Substitutions in a minibinder designed against an Atopomonas CheY-like protein

The target is a CheY chemotaxis protein, or CheY-like receiver domain, from Atopomonas.

Target sequence: MSPTMRHFVLIEDNPLDIDLIQRAFARLGQAQALQVVASCSQARQLFAQWQNQEALPALILLDINLHGESGLDLLEELRAQPLTEHIPVVVLSSSQEHCDIKRAYRSGVNAYLQKPMEFAELRSLLAEIASFWGQHNITCH

Starting binder sequence: MAAVVKTAKRNARRYLKKEKGKKNVTDKEIEEEVIRIVGRMFAKTLAKKQGISLKEAKRLLAEEVKEELRR

The predicted pose of the binder on its target:
């Protein structure tokens, strides 16, 4: 049986950022591995589906600024449930407000990173993140 | 790890300047913060995948960060 490709979830409501990240994953040959969730409501529906024994993602890419709500609320919800508390979460945000960074790390985020402004840099960052959680071991180089 | 370290280094520099009020952040302080970021990001998963302790995973990741920053 072929190795199972782990899937990634993007929680992001900005259509331009969704497009850029989808294009980055397409350049990596992993367009089919990315599930886009465009609102907190859609995210909570997905979390509920996971409680029904559905496959968990290898990684959640989370934007803080989601229309009318904070993505940090979603992070806290994920960490409060035993099923999802270990899913890796990387925040990609357009800004680095200190209170948001502190809240994210207190809530158990794996990393809080500012989105690179250049597409090539964003693509490289996403390639390395996806490679690590997709199926890669970190080996000596 | 080049792109991850580059992004983490930028984050670390901004964090240290604002959070700690430092105007002259040293390369060593940035290195230490990048090691913390990368460790939080990868150490648990690495430890599980390779069957090693969290401490050993953090050590391996710290060496990778140091090597990357020397380039």
């Amino acid at each position: 049986m072929s190795p199972t490709m782990r899937h990634f979830v993007l929680i992001e409501d900005n259509p331009l950022d969704i497009d850029l990240i989808q294009r980055a994953f397409a350049r990596l040959g992993q367009a089919q591995a990315l599930q886009v969730v465009a609102s907190c409501s859609q995210a909570r529906q997905l979390f509920a589906q996971w409680q029904n024994q559905e496959a968990l993602p290898a990684l959640i890419l989370l934007d803080i600024n989601l229309h009318g709500e904070s993505g940090l609320d979603l992070l806290e919800e994920l960490r409060a449930q035993p099923l999802t508390e270990h899913i890796p979460v990387v925040v990609l945000s357009s800004s680095q407000e200190h209170c948001d960074i502190k809240r994210a790390y207190r809530s158990g985020v794996n990393a809080y990173l500012q989105k690179p402004m250049e597409f090539a840099e964003l693509r490289s960052l996403l390639a390395e993140i996806a490679s690590f959680w997709g199926q890669h071991n970190i080996t000596c180089h | 790890m080049a792109a991850v370290v580059k992004t983490a280094k930028r984050n670390a520099r901004r964090y240290l300047k604002k959070e700690k009020g430092k105007k002259n952040v040293t390369d060593k302080e940035i290195e230490e913060e990048v090691i913390r970021i990368v460790g939080r990001m990868f150490a648990k998963t690495l430890a599980k995948k390779q069957g090693i302790s969290l401490k050993e995973a953090k050590r391996l990741l710290a060496e990778e960060v140091k090597e990357e920053l020397r380039r």

All structures are computed, and the effect of each substitution is inferred from the modelled interface rather than measured.

Trial 1 introduces Glu19Tyr and Phe42Leu into the binder, and predicted binding is much weaker. In the starting design, Glu19 on the first helix contacts target His98 and forms a salt bridge with Lys102, while Phe42 on the second helix rests against target Phe132 and Trp133. The variant cannot be placed reliably, and either substitution could be responsible. The starting design remains the incumbent.

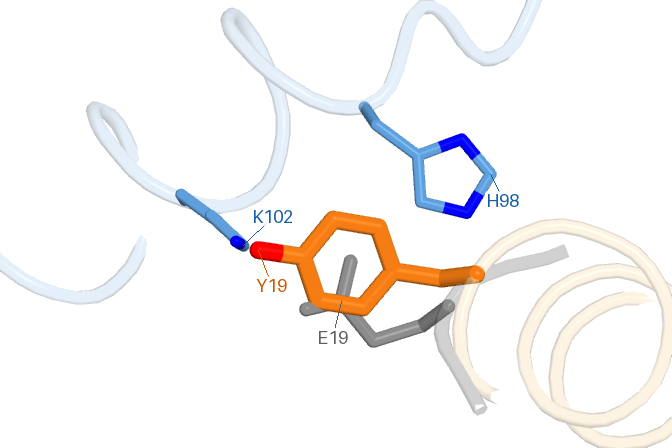
Glu19Tyr overlaid on the earlier pose, with the old side chain in gray, the new in orange, and target His98 and Lys102 in blue. Each close-up shows one of several predicted models, with close polar atoms joined by dashes; the description keeps to bonds found in a majority of the models.

Trial 2 combines Ala43Gly with Lys49Ser, and predicted affinity is higher. Binder position 43 has no persistent contact in either form. Lys49 only grazes target Phe132, Trp133 and His136, whereas Ser49 sits against His136 and hydrogen bonds to its side chain and backbone. A short hydroxyl side chain plausibly fits this target loop better, although its effect is not isolated. Both substitutions are carried forward.

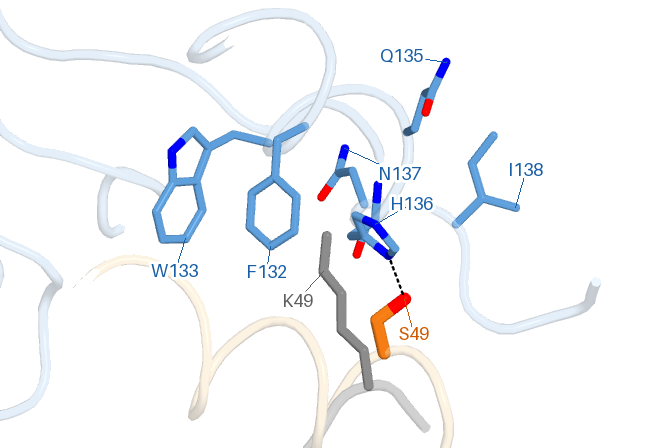
Lys49Ser beside target Phe132, Trp133 and His136.

In trial 3, Leu46Phe with Gln50Asn is predicted to be harmless but brings no gain. Phenylalanine meets target Phe132 just as leucine does, and the shorter asparagine gives up only a marginal contact with target His136. The incumbent is retained.

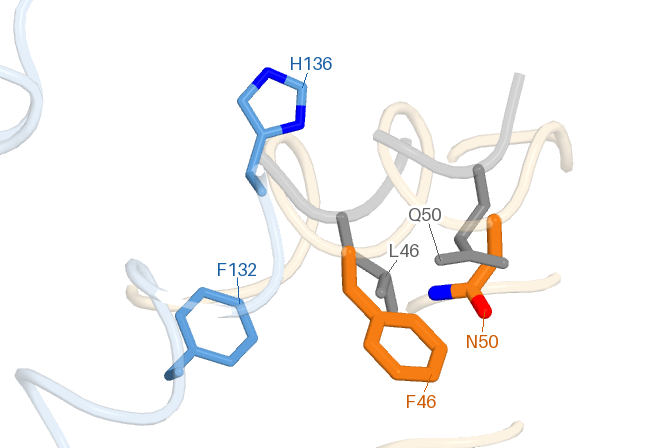
Leu46Phe and Gln50Asn with target Phe132 and His136.

The trial 4 variant, Ala3Lys with Glu19Val, is expected to be a much weaker binder. The incumbent's Ala3 nestles against target Ser124, Leu125 and Glu128, where a long lysine may not fit. Valine also cannot keep the salt bridge to target Lys102. No dependable complex is available to distinguish these effects, and the pair is discarded.

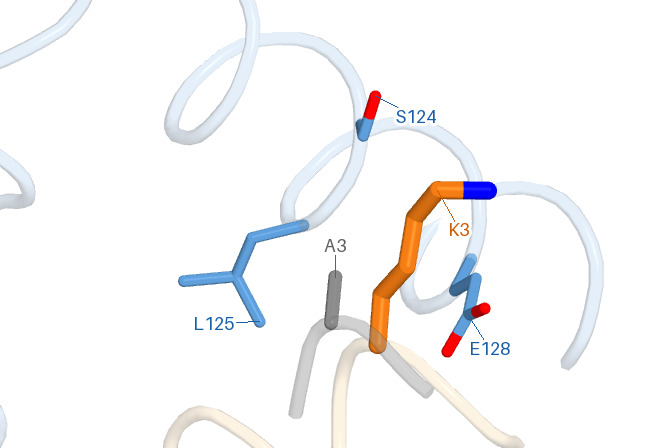
Ala3Lys with target Ser124, Leu125 and Glu128.

Trial 5 makes Arg14Lys and Arg40Trp, and predicted affinity is far lower. Binder Arg14 lies against target Gln96 and hydrogen bonds to Gln114, while binder Arg40 meets target Tyr105 and bonds through its backbone to Asn110. The bulky tryptophan may be hard to accommodate, but the variant's placement is too uncertain to confirm this. Neither change is kept.

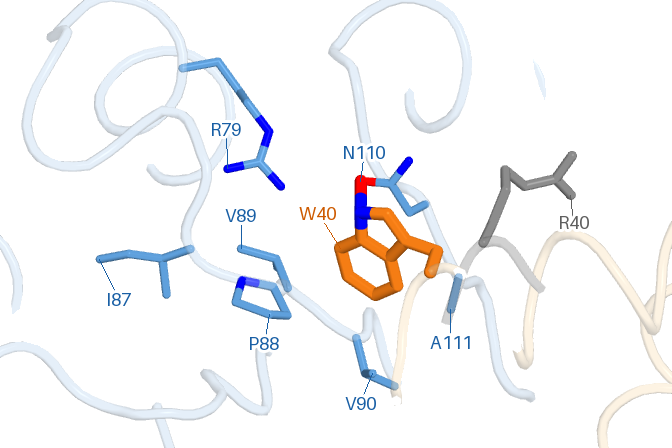
Arg40Trp near target Pro88, Val90, Asn110 and Ala111.

Met1Arg and Ala2Phe, in trial 6, are together predicted to be very harmful. Both new residues hydrogen bond to target Glu128 through the backbone, an interaction that needs neither large side chain. Binder Ala3 loses its packing against Glu128, but the contacts do not explain so large a decline. The incumbent stands.

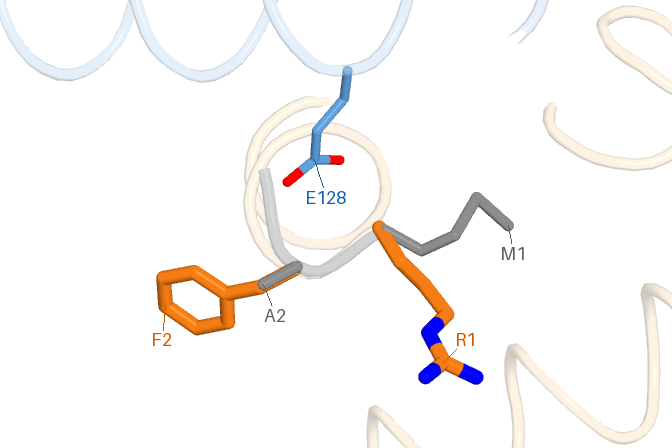
Met1Arg and Ala2Phe beside target Glu128.

Trial 7 pairs Arg40Ile with Phe42Tyr, and predicted binding is stronger. Isoleucine retains the contact with target Tyr105, and tyrosine retains those with target Phe132 and Trp133. The backbone hydrogen bond to target Asn110 now comes from binder Met41, which loses contact with target Val90 and Leu113, while binder Asn11 gains contact with Leu113. A compact hydrophobic residue and a preserved ring may suit these aromatic surfaces, though neither can be credited alone. The variant becomes the incumbent.

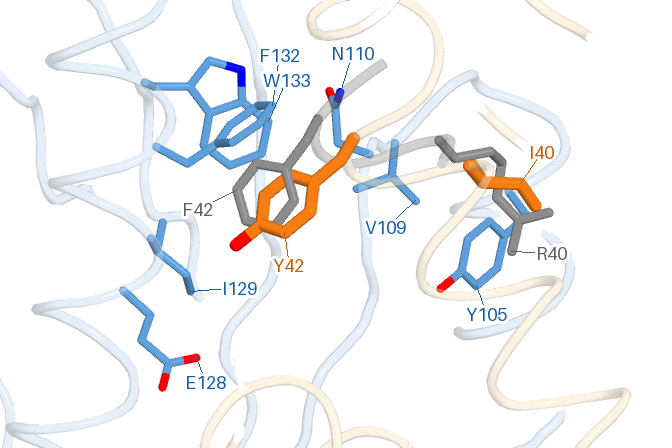
Arg40Ile and Phe42Tyr with target Tyr105, Asn110, Phe132 and Trp133.

With Leu46Ile and Ser49Lys in trial 8, predicted binding is far weaker. Binder Leu46 only skims the target, whereas Ser49 hydrogen bonds to target His136. The variant has no well-defined binding mode, but loss of the serine is the likelier cause, consistent with trial 2. Both substitutions are dropped.

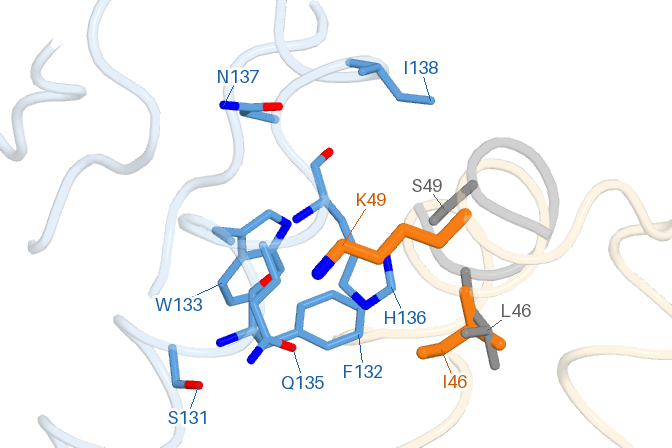
Leu46Ile and Ser49Lys overlaid on the earlier pose, near target Phe132, Trp133 and His136.

Trial 9 introduces Asn11Phe and Arg14Leu, and the result is expected to be a far weaker binder. In the incumbent, Asn11 contacts target Leu113 and hydrogen bonds to the backbone of Gln114, a residue that binder Arg14 also bonds to. Neither hydrophobic side chain can make such bonds, which may be why no reliable complex emerges. The incumbent is unchanged.

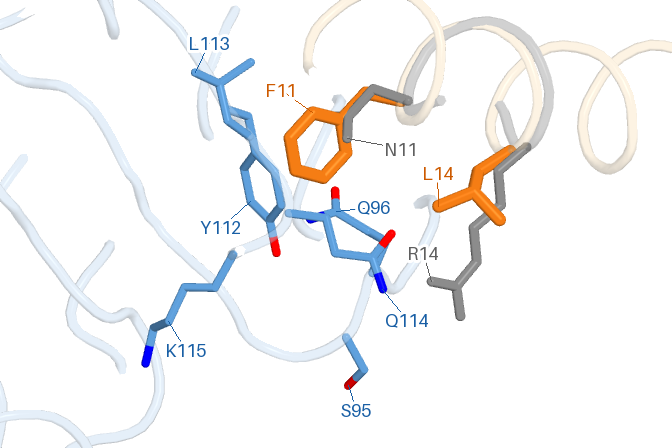
Asn11Phe and Arg14Leu overlaid on the earlier pose, near target Gln96, Leu113 and Gln114.

In trial 10, Lys18Leu and Thr45Tyr give much lower predicted affinity. Leucine settles against target His98, and tyrosine replaces the threonine's hydrogen bond to target Trp133 with bonds to that residue's backbone and to Asn137. Elsewhere, however, binder Tyr15 leaves target His98 and Ile101, binder Ile40 leaves target Tyr105, and binder Lys44 reaches target Ala58. The larger residue at position 45 may displace the binder at a cost that outweighs the new contacts. The pair is rejected.

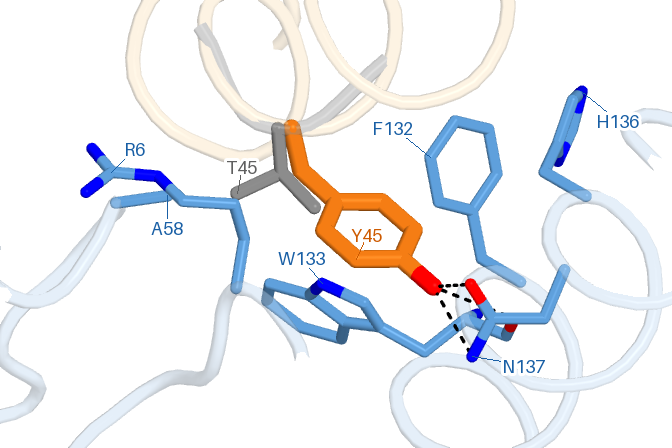
Thr45Tyr near target Phe132, Trp133, His136 and Asn137, with the old binder overlaid on the new pose.

Trial 11, Ala2Gly with Asn11Val, is predicted to be strongly harmful. Glycine may loosen the start of the binder helix, where Ala2 makes a backbone hydrogen bond to target Glu128, and valine lacks the amide that bonds to target Gln114. Both explanations are tentative because the variant's position is unresolved, and it is set aside.

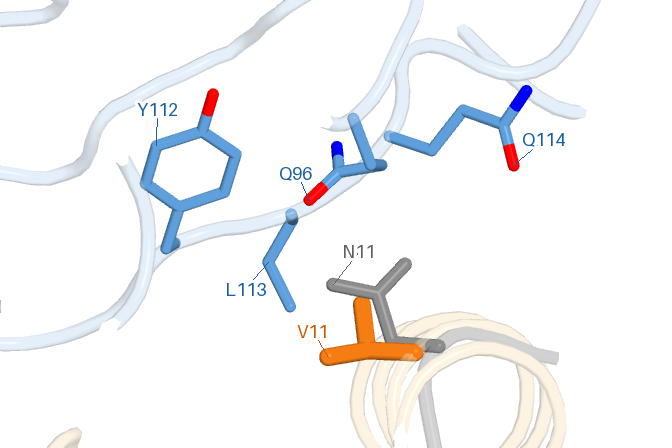
Asn11Val overlaid on the earlier pose, near target Gln96, Leu113 and Gln114.

Trial 12 makes Lys6Arg and Arg10Glu, and predicted binding is much weaker. Binder Lys6 only brushes target Glu121, but binder Arg10 forms a salt bridge with it. Glutamate at position 10 would turn that attraction into repulsion, a plausible cause, although no trustworthy complex shows it. The incumbent is retained.

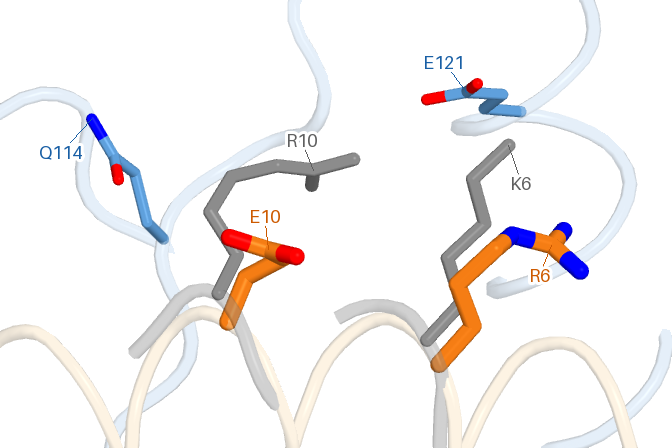
Lys6Arg and Arg10Glu with target Gln114 and Glu121.

The trial 13 variant carries Asn11Thr and Tyr42Ile, and its predicted affinity is far lower. Threonine is polar but may be too short to reach the backbone of target Gln114, and isoleucine removes the ring that lies against target Phe132 and Trp133. The variant is not placed with any certainty and is not kept.

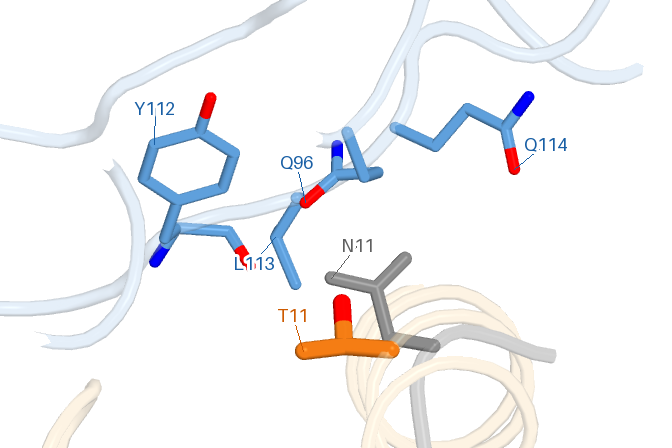
Asn11Thr overlaid on the earlier pose, near target Gln96, Leu113 and Gln114.

In trial 14, Arg14Glu with Lys44Arg is predicted to be helpful. Binder position 14 trades its hydrogen bond to target Gln114 for one to Gln96, and position 44 has no lasting contact before or after. Binder Lys18 and Lys48 gain packing against target His98 and Ile138, respectively, while binder Asn11 loses target Leu113. Charge reversal may be acceptable here because the partners are neutral glutamines, which can both donate and accept hydrogen bonds. Both substitutions join the incumbent, their separate contributions unknown.

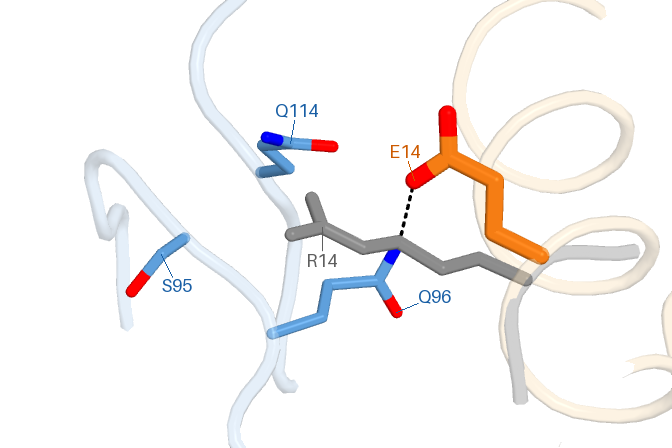
Arg14Glu with target Ser95, Gln96 and Gln114.

Trial 15 combines Asn11Gly and Glu19Arg, yielding what is expected to be a much weaker binder. Glycine removes the side chain that meets target Gln96 and Gln114. Arginine replaces a glutamate bonded to target His98 and Lys102, bringing a positive charge near that lysine. Either could account for the lack of a settled binding mode, and both are discarded.

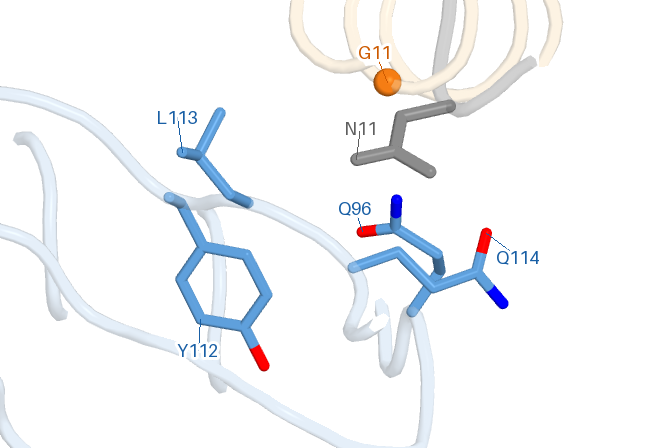
Asn11Gly with target Gln96, Tyr112, Leu113 and Gln114.

With Leu46Ala and Lys48Glu in trial 16, predicted binding is far weaker. Binder position 46 remains in only light contact with target Phe132, while position 48 loses its contact with target Ile138. The lysine's long aliphatic stem may matter there, but these modest changes do not fully explain the result. The incumbent stands.

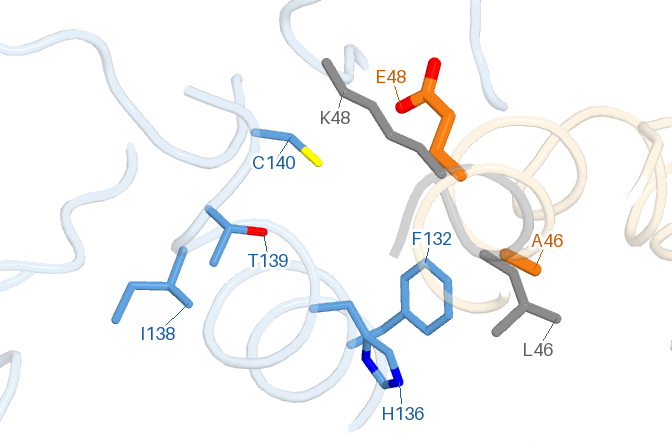
Leu46Ala and Lys48Glu with target Phe132, His136 and Ile138.

Trial 17 introduces Glu19Leu and Gln50Leu, and predicted affinity is essentially unchanged. Neither leucine engages the target steadily, so the bonds to target His98 and Lys102 and the faint contact with His136 disappear. The binder also adopts a different pose, suggesting that another arrangement can compensate for the salt bridge. The variant is not adopted.

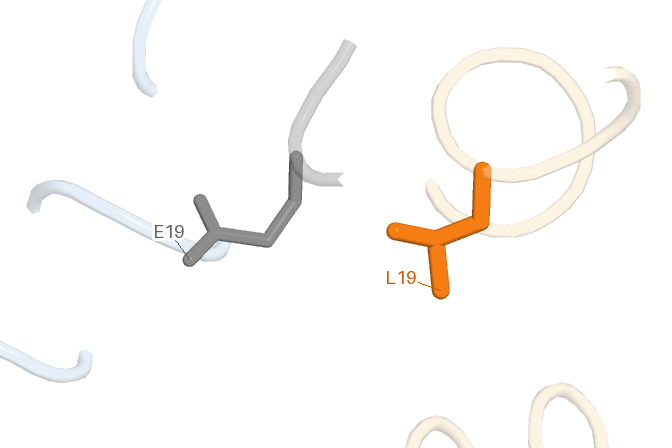
Glu19Leu with the old binder overlaid on the new pose and no target residue close enough to draw.

The best design overall is that of trial 14, which carries Arg14Glu, Arg40Ile, Phe42Tyr, Ala43Gly, Lys44Arg and Lys49Ser. Its interface is modelled with confidence, and its predicted binding is much stronger than that of the starting design.

Final binder sequence: MAAVVKTAKRNAREYLKKEKGKKNVTDKEIEEEVIRIVGIMYGRTLAKSQGISLKEAKRLLAEEVKEELRR

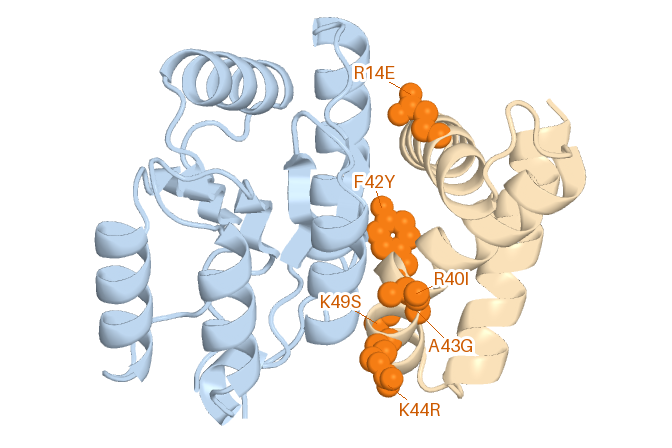
The final complex, with the target in pale blue, the binder in pale orange and side chains that differ from the start as orange spheres.

On the binder's first helix, the predictions favor small residues at positions 2 and 3, whose backbone bonds to target Glu128, with Val4 and Thr7 covering target Leu125. They favor a positive residue at position 10 opposite target Glu121, asparagine at 11 for the backbone of target Gln114, and a hydrogen-bonding residue such as glutamate at 14 for target Gln96. Binder Tyr15, Lys18 and Glu19 gather around target His98, although Glu19 is replaceable in another pose.

On the second helix, they favor a compact hydrophobic residue at position 40 against target Tyr105 and an aromatic ring at 42 against target Phe132 and Trp133, with binder Met41 and Thr45 also meeting that tryptophan. Lysine at 48 and serine at 49 suit the target loop bearing Ile138 and His136. The predictions disfavor large side chains at binder positions 2, 3 and 45, tryptophan at 40, acidic residues at 10 and 48, aliphatic residues at 42, lysine at 49, and every tested replacement of Asn11. Because all substitutions come in pairs, each of these single-position preferences remains an inference.